The target is an ATP-NAD kinase from Halobacteriales, possibly a single domain of it.

Target sequence: MSDSPVVGVVGADADAVVAAVESAGARATAGTAKRVVEDSDAVVAVGEPALLAVARTGTDAPVLPVAAGPGVRSLPREEVATGVADFVAGDYERVPYPLVDVHVADRTRATALFDLMLVSAEPAQISEYAVERGDDRVARFRADGVVVATPAGSSGYASAAGGPVLTPDTDAVAVVPVAPFETDIDHWVLPPAGLSVSVERDETTVHLLADDRVVGPVEPHEAVHVAPAGSVSLALVAAGRSPFPPA

Starting nanobody, numbered sequentially along the chain: QVQLVESGGGLVQAGGSLKVSCAASGRISSLNPMAWFRQAPGKEREFVSGILVGGVTDYADSVKGRFTISRDNTKNTVSLQMDSLKPEDTAVYYCAAGEPFGRSYYYPESYDYWGQGTQVTVSS

All structures and binding outcomes here come from prediction, and none has been measured.

The best design so far serves as the template. If a step swaps its Gly54 to Asp and Arg103 to Glu, does the binder hold the target more firmly?

Prediction: No, far less firmly, and no reliable pose emerges. In CDR3, Arg103 forms a salt bridge with the target's Asp115 and lies against Phe114, Tyr157 and Asp211. Glutamate would probably be repelled there, though the CDR2 swap at 54 may also contribute.

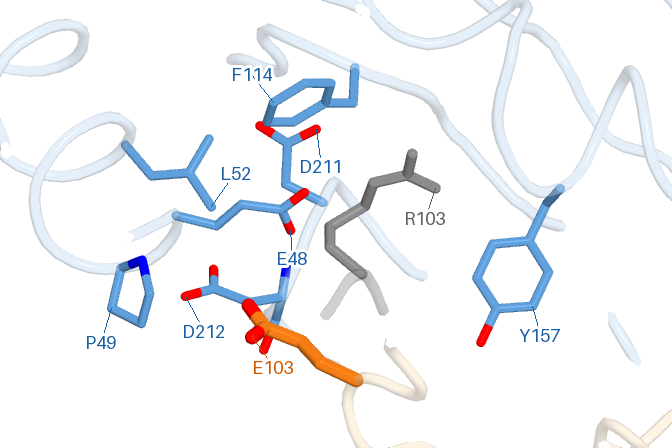
Arg103 to Glu, overlaid on the earlier pose near the target's Glu48, Phe114, Tyr157 and Asp211, with the old side chain gray, the new one orange and target residues blue. In every panel, a dashed line is a polar contact in that particular model; the text follows the consensus of the predictions, so the two can differ.

What binding outcome would you expect from Tyr107 to Ser with Asp112 to Tyr, both in CDR3?

Prediction: Likely much impaired relative to the template, with no dependable pose. Tyr107 rests on the target's Ala67, while Asp112 has no lasting contact. Losing the ring at 107 is a plausible cause, but the swaps cannot be separated.

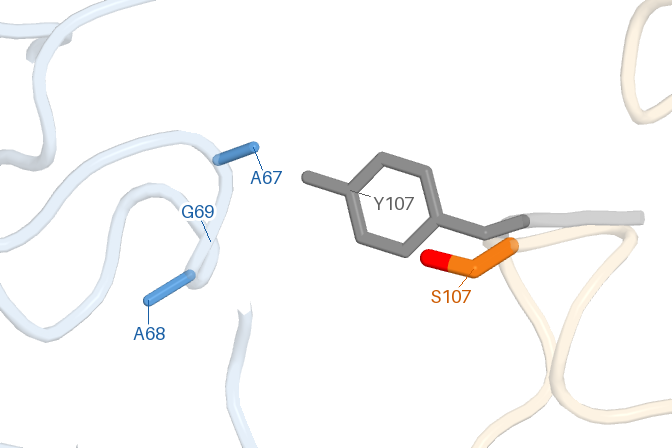
Tyr107 to Ser, overlaid on the earlier pose beside the target's Ala67, Ala68 and Gly69.

With Val56 to Ile and Gly102 to Ser, is binding tightened or loosened?

Prediction: Seemingly neither, so the template stays. In CDR2, isoleucine meets the same target residues as valine: Tyr157, Ala160 and Val178. In CDR3, Ser102 keeps glycine's hydrogen bond to the target's Tyr157, which needs only the binder's backbone. Small gains elsewhere bring no clear benefit.

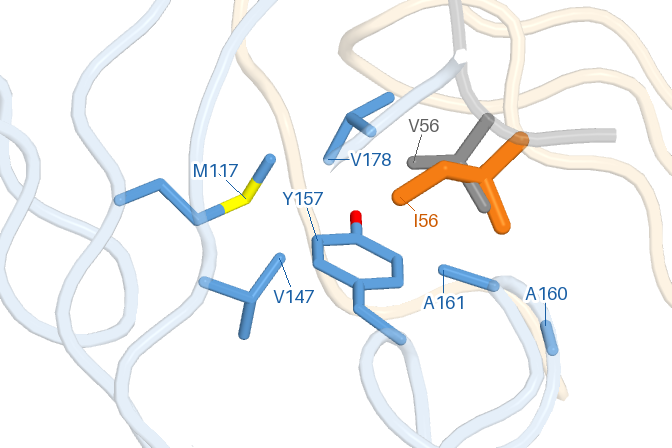
Val56 to Ile among the target's Tyr157, Ala160, Ala161 and Val178.

What might Leu52 to Phe and Tyr107 to Leu do to the strength of binding, if anything?

Prediction: Probably weaken it. Phe52, in CDR2, leans on the target's Tyr157 as leucine does, but Leu107 only grazes the target's Ala67. The shorter reach at 107 may explain the loss, although a poorer fit at 52 is also possible.

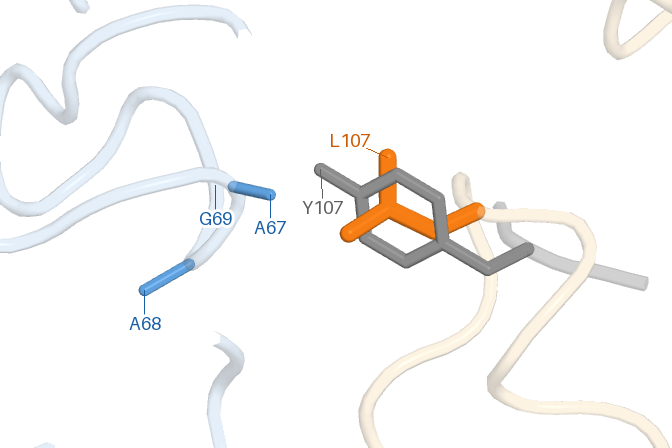
Tyr107 to Leu beside the target's Ala67, Ala68 and Gly69.

Would Leu31 to Gly together with Gly54 to Asp give a firmer hold?

Prediction: No, a far weaker one, without a trustworthy pose. Leu31, in CDR1, brushes the target's Ala121, and Gly54 sits at the edge of its Val119, Asp144 and Val178. Aspartate could crowd that space or repel Asp144. Both steps containing Asp54 fare badly, but neither tests it alone.

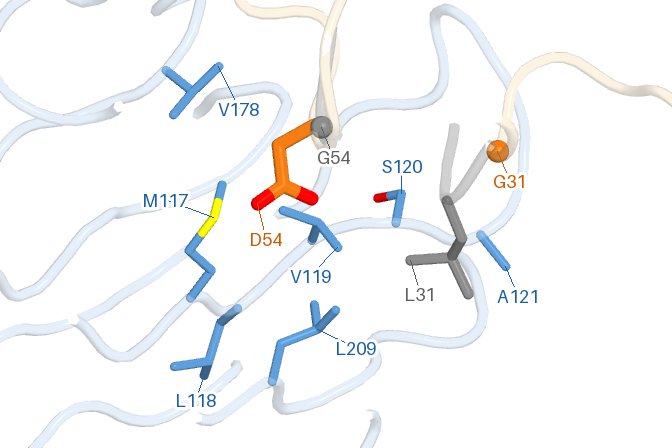
Leu31 to Gly and Gly54 to Asp, overlaid on the earlier pose near the target's Val119, Ala121 and Val178.

How should Leu31 to Trp, on its own, compare with the template?

Prediction: Binding is likely much impaired, and the model settles on no convincing pose. Leucine's faint contact with the target's Ala121 hardly explains so large an effect. Tryptophan may be too bulky here, or may disturb the shape of CDR1.

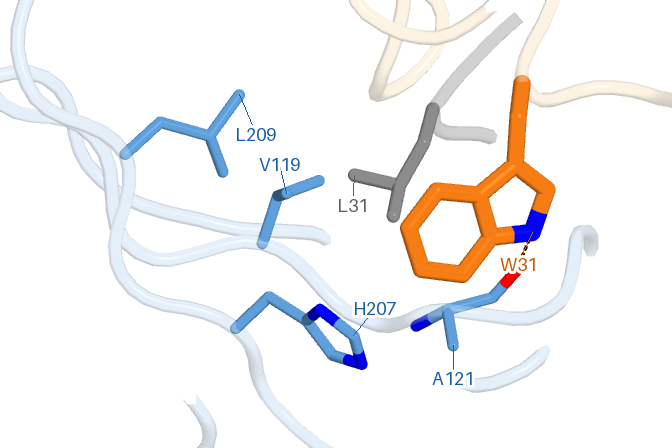
Leu31 to Trp near the target's Val119, Ala121, His207 and Leu209.

Do Val56 to Ile and Tyr106 to Arg tighten or loosen binding?

Prediction: They tighten it greatly, by the look of it, and both are carried into the new template. The pose shifts, and Ile56 adds the target's Ala161 to its nonpolar neighbors. In CDR3, Tyr106 skims the target's Ser155 and Gly156, whereas Arg106 has no stable partner.

Elsewhere in that loop, Phe101 gains a backbone hydrogen bond to the target's Tyr157, Arg103 gains one to Glu48, and Tyr107 settles against Arg241, while Tyr105 leaves Tyr157. Ile56 brings no clear gain when paired with Ser102, so Arg106 may help by reseating the loop, but neither swap is isolated.

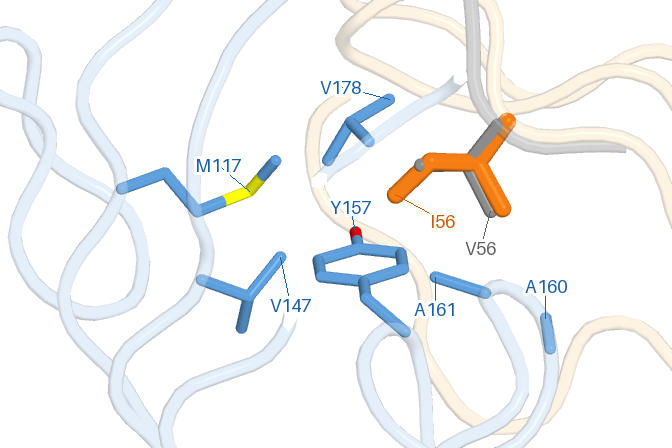
Val56 to Ile with the target's Tyr157, Ala160, Ala161 and Val178.

What would you expect Val53 to Leu and Tyr107 to Ser to do to binding?

Prediction: Probably weaken it sharply. Val53, in CDR2, nestles against the target's Met117 and Tyr157, but leucine only brushes Met117, Val119 and Leu209. Ser107 gives up tyrosine's contacts with the target's Pro70 and Arg241. The pose moves and the newly gained backbone hydrogen bonds disappear, for which either swap could be responsible.

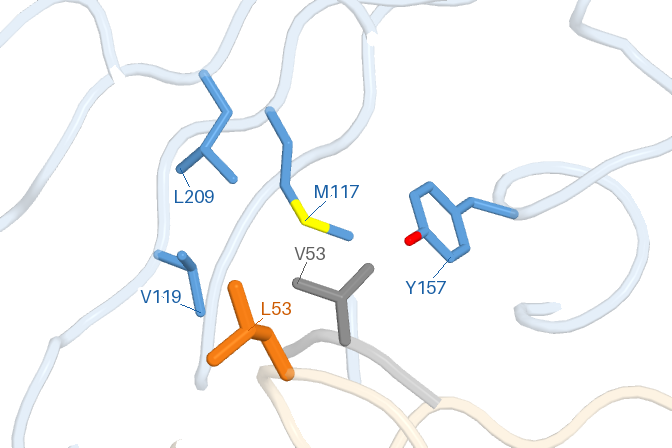
Val53 to Leu near the target's Met117, Val119, Tyr157 and Leu209.

Does the binder grip more firmly with Leu31 to Ile and Arg103 to Phe?

Prediction: No, far less firmly. Position 31 stays in light contact only. In the template, Arg103 makes salt bridges with the target's Glu48 and Asp115 and a hydrogen bond to the backbone of Asp211. In a shifted pose, phenylalanine keeps the backbone bond to Glu48 and lies against target residues including Pro70, Phe114 and Gly156. An uncharged ring cannot replace salt bridges, which probably accounts for much of the loss.

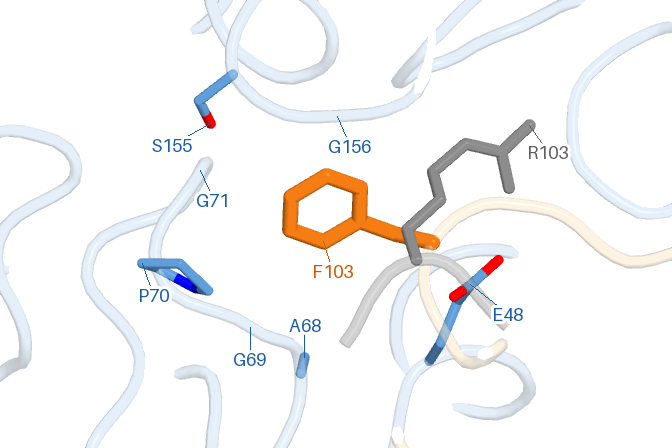
Arg103 to Phe near the target's Glu48, Gly69, Pro70, Ser155 and Gly156.

What is the expected outcome of Val53 to Leu alone?

Prediction: Binding is likely much impaired relative to the template. Leucine keeps the target's Met117 but loses Tyr157. The binder's Phe101 also loses its hydrogen bond to that tyrosine, and Glu109 its salt bridge with the target's Arg241. One extra carbon and a different branch point are enough, suggesting that this spot needs valine's compact shape.

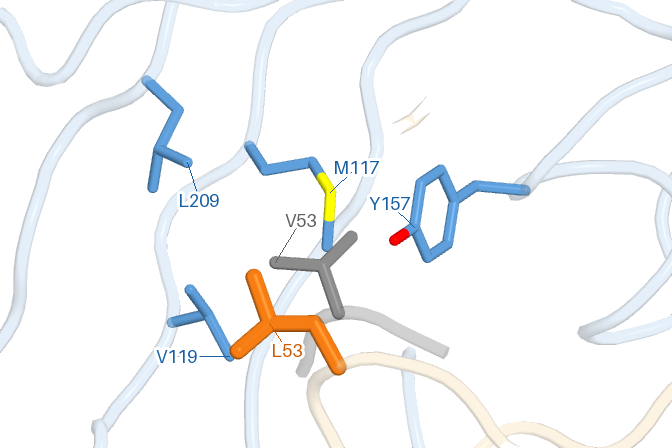
Val53 to Leu with the target's Met117, Val119, Tyr157 and Leu209.

With Ile56 to Val and Asp58 to His, is the hold tighter or looser?

Prediction: Much looser, it appears, with no credible pose. Ile56 covers the target's Tyr157, Ala160, Ala161 and Val178, and its CDR2 neighbor Asp58 rests on Ala160. Valine supports a pose in the starting design, which casts suspicion on histidine, though the shifted interface may now depend on isoleucine.

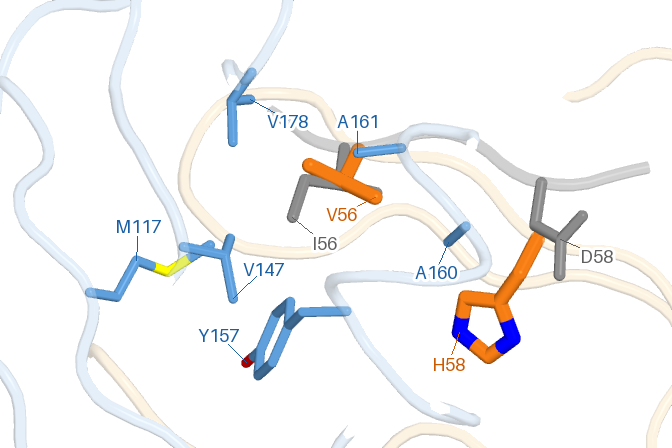
Ile56 to Val and Asp58 to His near the target's Tyr157, Ala160, Ala161 and Val178.

What effect, if any, might Gly98 to Leu have on binding strength?

Prediction: It probably strengthens binding, and this design becomes the template. Neither residue at this position near the start of CDR3 keeps contact with the target, so contacts do not explain the gain. Leucine allows less backbone freedom than glycine and might steady the loop.

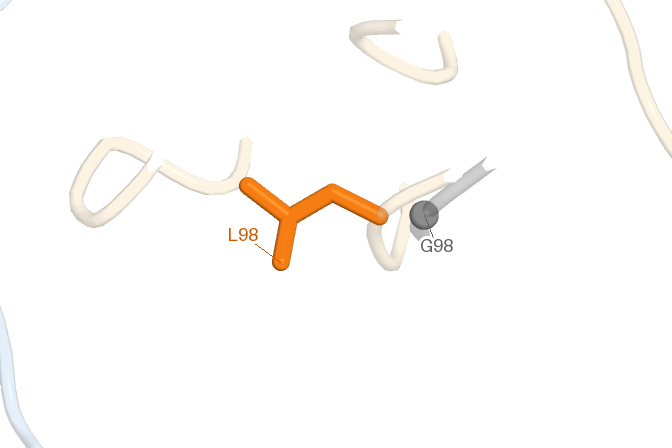
Gly98 to Leu, with no target residue near enough to be drawn.

Would Leu31 to Pro with Arg103 to Asp hold the target more firmly?

Prediction: No, far less firmly. Pro31 loses leucine's slight touch on the target's Val214. Asp103 keeps the backbone bond to the target's Glu48 but forfeits both salt bridges and puts a negative charge beside Asp115. The binder's Phe101 also loses its bond to the target's Tyr157. Charge repulsion is a likely cause, though proline may add to it.

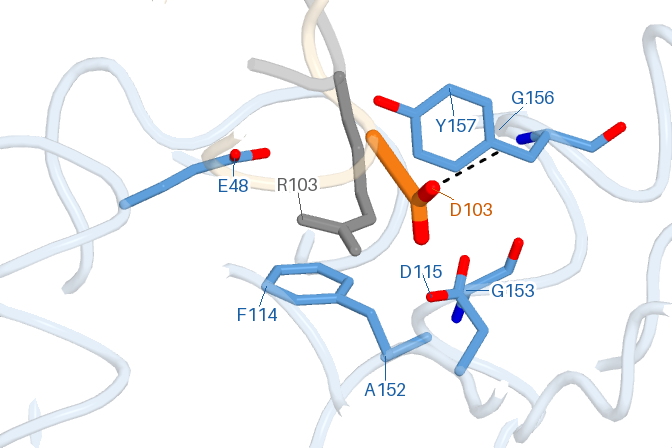
Arg103 to Asp among the target's Glu48, Phe114, Asp115, Gly156 and Tyr157.

How would you expect Leu52 to Asp to compare with the template?

Prediction: Binding is likely much impaired, and no reliable pose is found. Leu52 lies against the ring of the target's Tyr157. Aspartate offers little nonpolar surface, and shielding its charge from water there is probably costly.

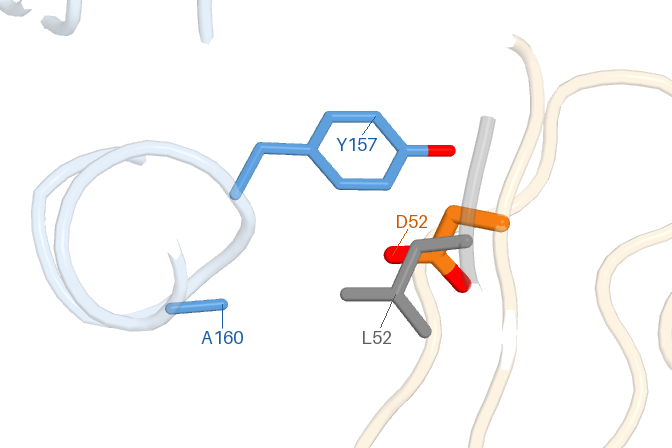
Leu52 to Asp beside the target's Tyr157 and Ala160.

The best design overall carries Val56 to Ile, Gly98 to Leu and Tyr106 to Arg. It is predicted to bind far better than the starting nanobody, through a confidently modelled interface.

Final sequence: QVQLVESGGGLVQAGGSLKVSCAASGRISSLNPMAWFRQAPGKEREFVSGILVGGITDYADSVKGRFTISRDNTKNTVSLQMDSLKPEDTAVYYCAALEPFGRSYRYPESYDYWGQGTQVTVSS

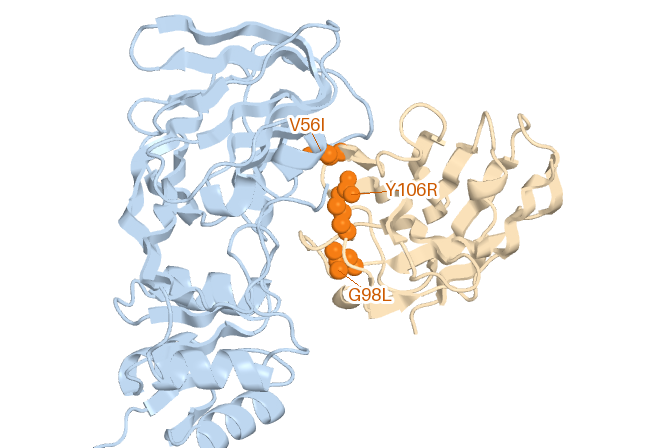
The whole final complex, with the target pale blue, the binder pale orange and the side chains that differ from the start as orange spheres.

The predictions favor a binder that surrounds the target's Tyr157. From CDR2, that means fitted aliphatic side chains: Leu52 on the tyrosine, compact Val53 reaching Met117, and Ile56 over Ala160, Ala161 and Val178, with Asp58 alongside. From CDR3, it means backbone hydrogen bonds from positions 101 and 102.

They also favor a long, positive side chain at 103, where arginine pairs with the target's Glu48 and Asp115, and Tyr107 and Glu109 against the target's Arg241. Leu98 and Arg106 belong to the preferred design without steady target contacts, so any help they give is probably indirect.

The clearest swaps to avoid are tryptophan at 31, aspartate at 52 and leucine at 53, each predicted to be very damaging alone. Replacing Arg103 or Tyr107, or introducing Asp54 or His58, is also disfavored, though that evidence comes only from paired swaps.